# Editing a two-helix minibinder against a Zn-ribbon-containing protein

Our starting design was a 63-residue minibinder with two helices that lay across a largely helical face of its target, a Zn-ribbon-containing protein from Rikenellaceae.

The target sequence: MQRTDPQSLSELLQDFFEQRKLRGALIEGRAVEVWAEVVGEYVASFTEDVYIRDGILYLSFSSAAVRSEIHIRKRFFVAKINEAIGAKAVKNIVIR

The starting binder: SREEIVAIKRKLTANRLGTFHLILSAMEAVKSGDAESAFTLMGQTDASLAERAELERQLREAQ

Every structure here was computed, and every change in binding reflects how a prediction rated that variant's interface, not a measurement.

Let's follow the binder's first helix. Its V6, K9 and R16 met a target strand carrying E48, D49 and Y51. Its T13, L17 and F20 lay along the target helix spanning L26 to E33, and its I23, M27 and V30 continued onto a nonpolar surface that included target L9, L13 and F17. The second helix ran back over target L12, F16 and L22, with salt bridges from binder D46 to target R20 and from binder R52 to target E28.

A script chose each round's edits and applied them to the running best.

## Round 1: F20L and R52L

Together, F20L in the first helix and R52L in the second were predicted to be strongly deleterious. The variant could not be placed reliably on the target. Leucine replaced both an aromatic ring lying against target L26, G29 and R30 and the charge paired with target E28, and either loss could have been responsible. The starting design remained the running best.

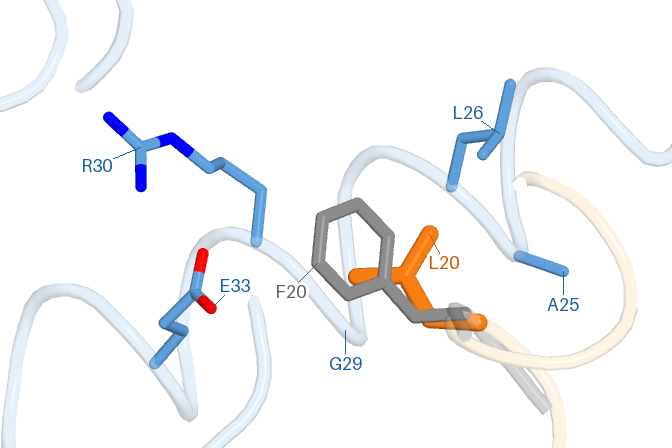
F20L, overlaid on the earlier pose, with the old side chain in gray, the new one in orange, and target L26, G29, R30 and E33 in blue. Only one of the repeated predictions is pictured each time, with dashes for its possible hydrogen bonds; the text goes by what most predictions agree on, which may be fewer bonds.

## Round 2: K9R

K9R, early in the first helix, was predicted to be neutral and was not kept. The lysine had rested against target D49. Arginine preserved that contact and added a salt bridge to target E48, while binder M42 picked up target L12. Surface salt bridges compete with water, which may be why this one brought no evident gain.

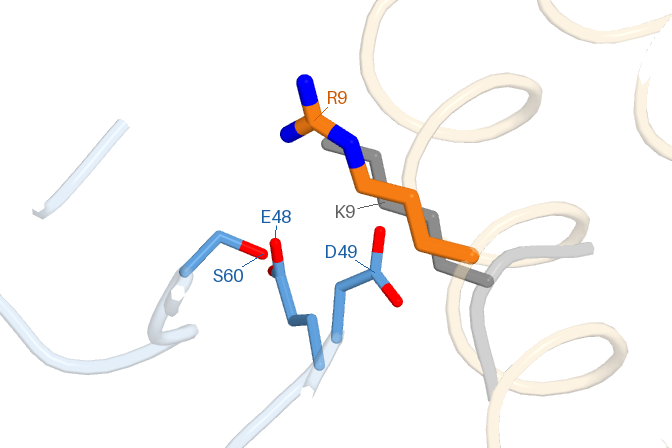
K9R beside target E48, D49 and S60.

## Round 3: R10M and M42H

The calculation heavily disfavored R10M with M42H, and both were dropped. Binder R10 had only grazed the region around target T47, whereas M42, in the second helix, had nestled against target L13 and F16. A polar histidine might suit those neighbors poorly, but with paired edits and no dependable structure, we cannot assign the blame.

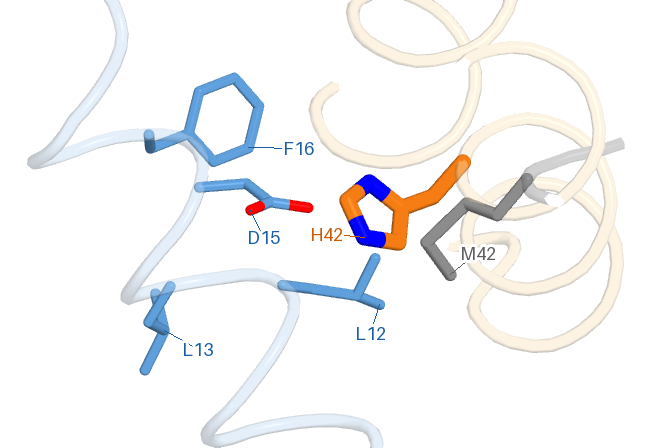
M42H with target L12, L13, D15 and F16.

## Round 4: F20Y

F20Y was predicted to be strongly beneficial, and the variant became the running best. The ring still lay over target L26, G29 and R30, but now also reached target E33 and hydrogen-bonded to it. Elsewhere, binder R16 gained a hydrogen bond to the backbone of target V50, and binder A35 met target T4. The only chemical addition was a hydroxyl, so a polar tip plausibly suited this charged neighborhood better than a bare ring edge.

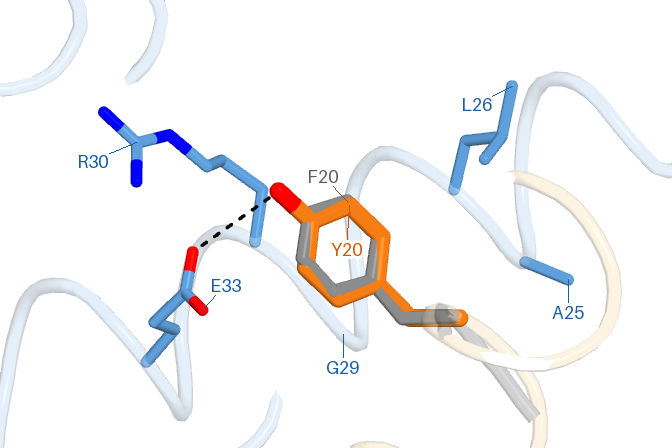
F20Y among target L26, G29, R30 and E33.

## Round 5: D34Y and M42L

Next came D34Y and M42L, which the calculation disfavored by a wide margin. Neither was carried forward. D34, in the loop between the binder's helices, had hardly reached target L9, while M42 had fitted against target L12, L13 and F16. Branched leucine may have fitted less well than flexible methionine, although the variant's placement was too uncertain to tell, and the loop edit could also have mattered.

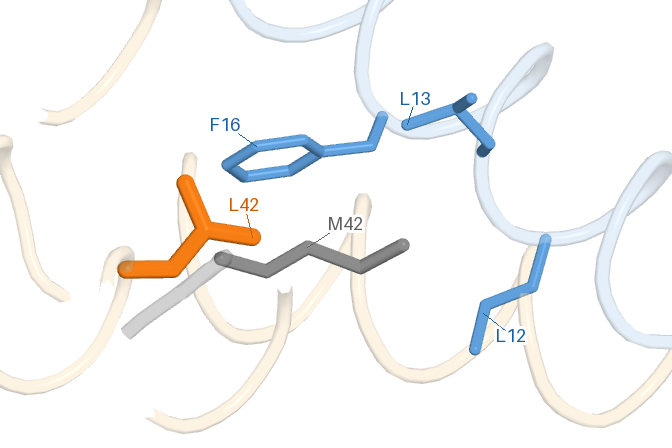
M42L, superimposed on the earlier pose, with target L12, L13 and F16.

## Round 6: L17N

L17N, midway along the first helix, was predicted to be highly deleterious and was discarded. Leucine had spanned target V32 and E33. Asparagine retained only V32, and binder R16 lost its hydrogen bond to target V50. A small polar amide was probably a poor cover for the valine and the carbon stem of the glutamate.

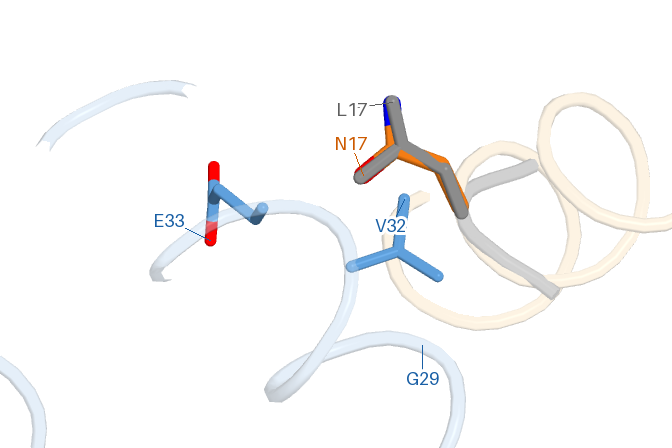
L17N facing target G29, V32 and E33.

## Round 7: I23K

I23K was sharply disfavored by the calculation, so the running best stood. This first-helix isoleucine had sat among target F17, L22 and L26. Lysine still touched F17 and L26 and made hydrogen bonds to the target backbone at L22 and R23. However, binder R16 lost its bond to target V50, and binder R52 its salt bridge to target E28. The new bonds apparently could not repay the cost of putting a charge in a hydrophobic site.

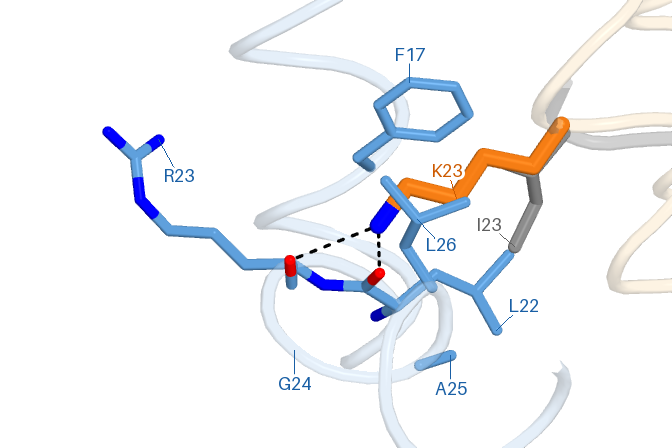
I23K with target F17, L22, R23 and L26.

## Round 8: L17Y and R52M

A large deleterious effect was predicted for L17Y with R52M, and the pair was set aside. Tyrosine contacted target V32 and E33, as leucine had. Methionine gave up the salt bridge to target E28 and found no lasting partner. Binder R16 now paired with E28 but lost its bond to target V50. That rearrangement may have been costly, though we cannot separate the missing charge from the bulkier ring.

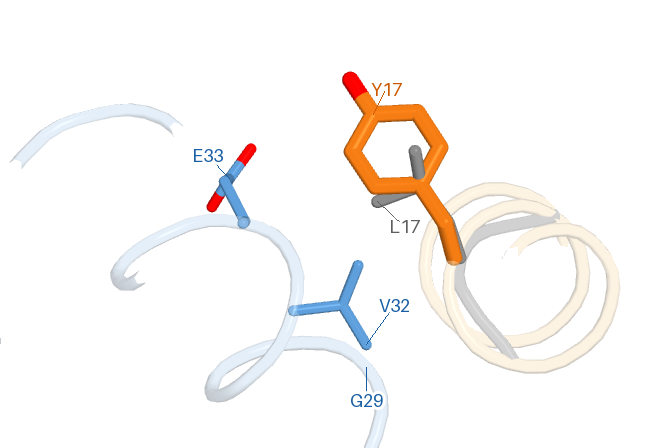
L17Y next to target G29, V32 and E33.

## Round 9: L24Y and D34M

L24Y in the first helix and D34M in the loop were strongly disfavored by the calculation and went no further. The original residues had only brushed target L26 and L9, respectively, and neither replacement engaged the target consistently. Farther away, binder R16 lost its bond to target V50, binder A35 left target T4, and binder D46 left target F16. The contacts at the edited sites did not explain so large a penalty.

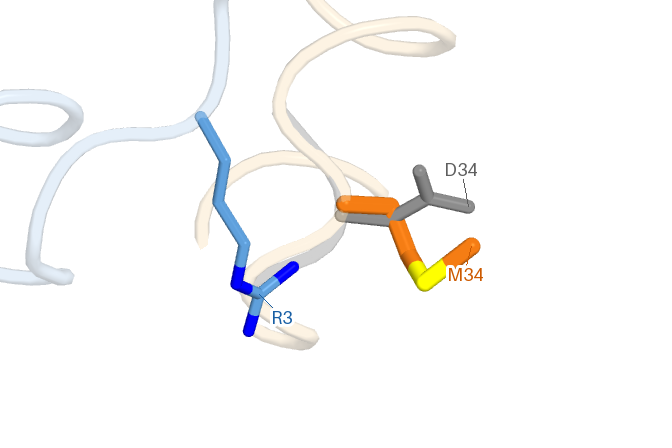
D34M shown with target R3.

## Round 10: Y20I and F39K

Combining Y20I with F39K was predicted to be severely deleterious, leaving the running best unchanged. No trustworthy binding arrangement emerged. Isoleucine removed the ring and polar tip that had stretched from target L26 to E33, and lysine put a charge where the second helix had covered target L12. Either could have hurt.

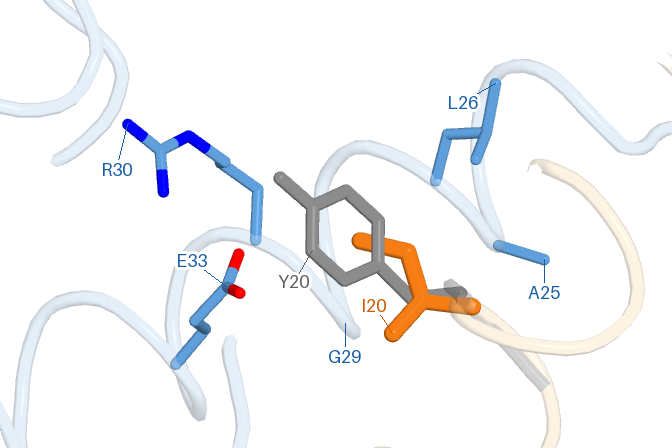
Y20I with target L26, G29, R30 and E33.

## Round 11: L49D

The calculation strongly disfavored L49D, in the second helix, and the leucine stayed. It had leaned against target R20. You might expect aspartate to pair with that arginine, yet the variant had no convincing docked position. Perhaps the site needed nonpolar contact with the arginine's long stem, especially as binder D46 already supplied an opposite charge.

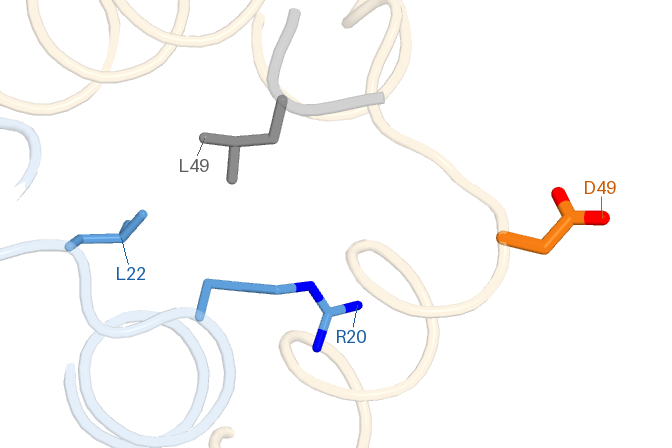
L49D, laid onto the earlier pose, beside target R20 and L22.

## Round 12: T13I and F39R

T13I with F39R came out neutral in the prediction and was not adopted. In the first helix, position 13 traded target V32 for D49 and V50. In the second, arginine kept phenylalanine's contact with target L12 but approached the like charge of target R3. Both edits may have been harmless, or a gain from one may have canceled a loss from the other.

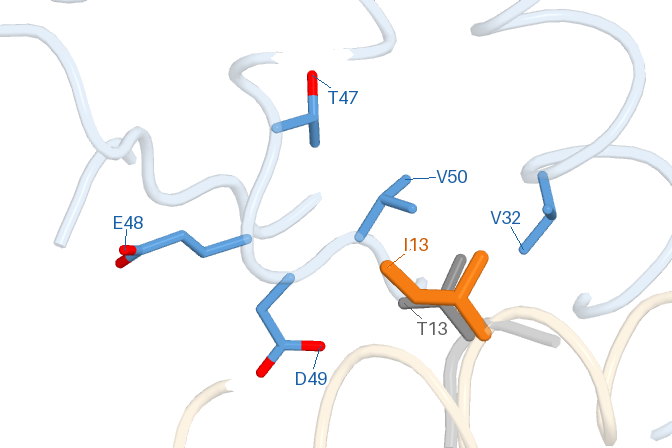
T13I among target V32, E48, D49 and V50.

## Round 13: T45I

T45I, in the second helix, was predicted to be beneficial and joined F20Y in the running best. Both side chains contacted target F16 and L22, so the likely advantage was replacing a hydroxyl with more hydrocarbon between nonpolar neighbors. The first helix also gained contacts, from binder T13 to target V50 and from binder I23 to target A25, while binder A35 let go of target T4.

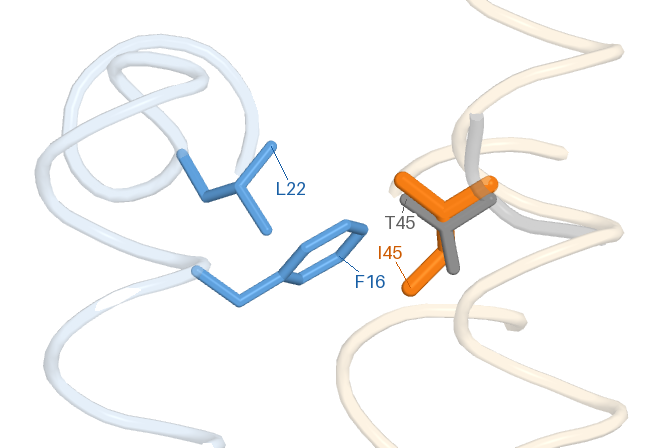
T45I alongside target F16 and L22.

## Round 14: T13V and A26L

The first-helix edits T13V and A26L were favored by the calculation, and both entered the running best. Threonine had touched target V32 and V50 and hydrogen-bonded to the backbone of target E48. Valine gave up that bond and sat against target V32 and D49. At binder position 26, alanine had scarcely reached target L13, whereas leucine engaged both L13 and F16, with binder M42 losing its contact to L13. Fuller coverage of that hydrophobic patch is a reasonable explanation, but neither edit was tested alone.

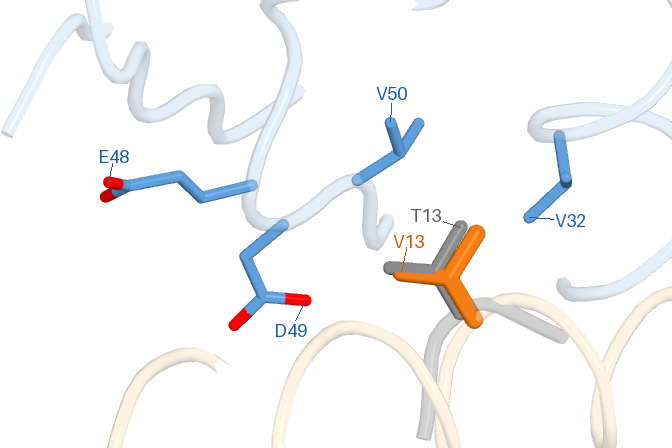
T13V with target V32, E48, D49 and V50.

## Round 15: Y20R

For Y20R, the predicted effect was neutral, and tyrosine was retained. Arginine stayed against target G29 and R30 and formed a salt bridge with target E33, while contact with target L26 passed to binder L24. Attraction to E33 may have been offset by the lost ring and the nearby positive charge of R30.

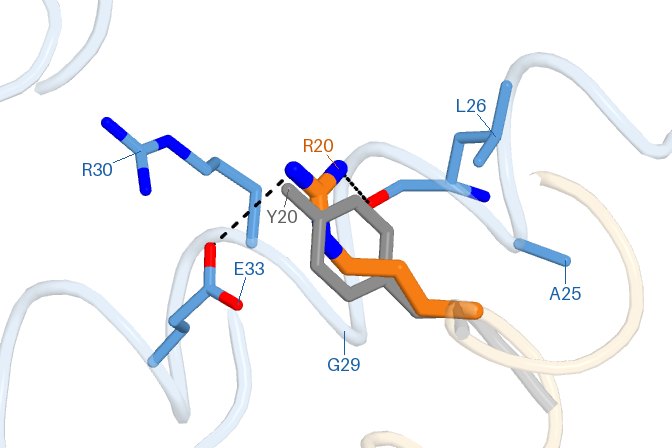
Y20R near target L26, G29, R30 and E33.

## Round 16: Y20E

Y20E was predicted to make no appreciable difference and was not kept. Glutamate rested only on target G29, close to the like charge of target E33. Binder L24 again met target L26, and binder R10 lost its contacts with target S45 and E48. These contacts did not explain the tolerance. Notice, though, that a hydrogen bond from position 20 to E33 was evidently dispensable in this background.

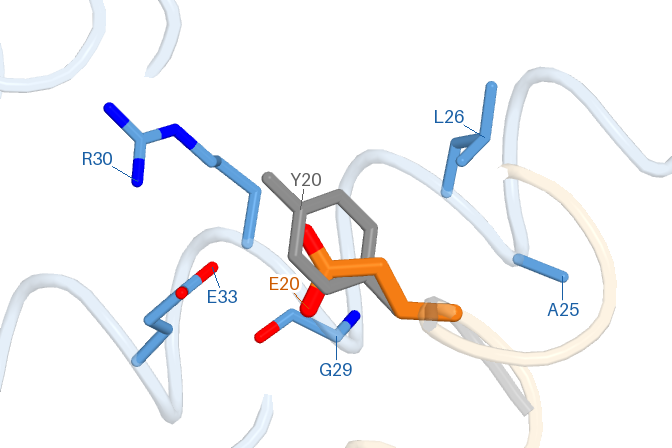
Y20E beside target L26, G29, R30 and E33.

## The design with T13V, F20Y, A26L and T45I

The overall best design was: SREEIVAIKRKLVANRLGTYHLILSLMEAVKSGDAESAFTLMGQIDASLAERAELERQLREAQ

Carrying T13V, F20Y, A26L and T45I, it was strongly favored by the calculation over the start, and its interface was modeled with confidence.

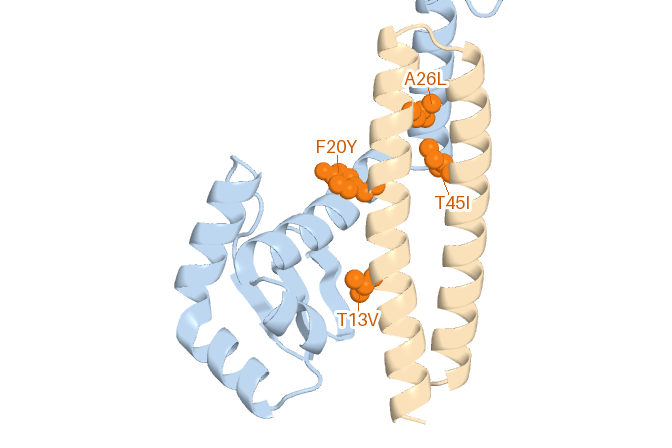
The whole final complex, with the target in pale blue, the binder in pale orange, and side chains that differ from the start as orange spheres.

So what did this target want from a binder? The predictions favored hydrophobic side chains over the patch formed by target L13, F16, F17 and L22. The binder supplied isoleucine at 23 and 45, methionine at 42, and leucine at 26, which arrived together with valine at 13. Leucines were also preferred at binder 17, against target V32, and at binder 49, against target R20.

At binder position 20, the predictions favored a side chain with a polar end. Tyrosine far outperformed phenylalanine, and arginine and glutamate roughly matched tyrosine in the later background. Around the edges, the best model paired binder R2, R16, D46 and R52 with target E48, D49, R20 and E28, respectively, although none of those salt bridges was tested alone. The hydrogen bond from binder R16 to the backbone of target V50 disappeared in several disfavored variants, making it worth watching.

The clearest things to avoid, by these predictions, were polar or charged replacements at the binder's nonpolar contacts: asparagine at 17, lysine at 23 and aspartate at 49. Replacing binder M42 or R52 also looked risky, though that evidence came only from paired edits.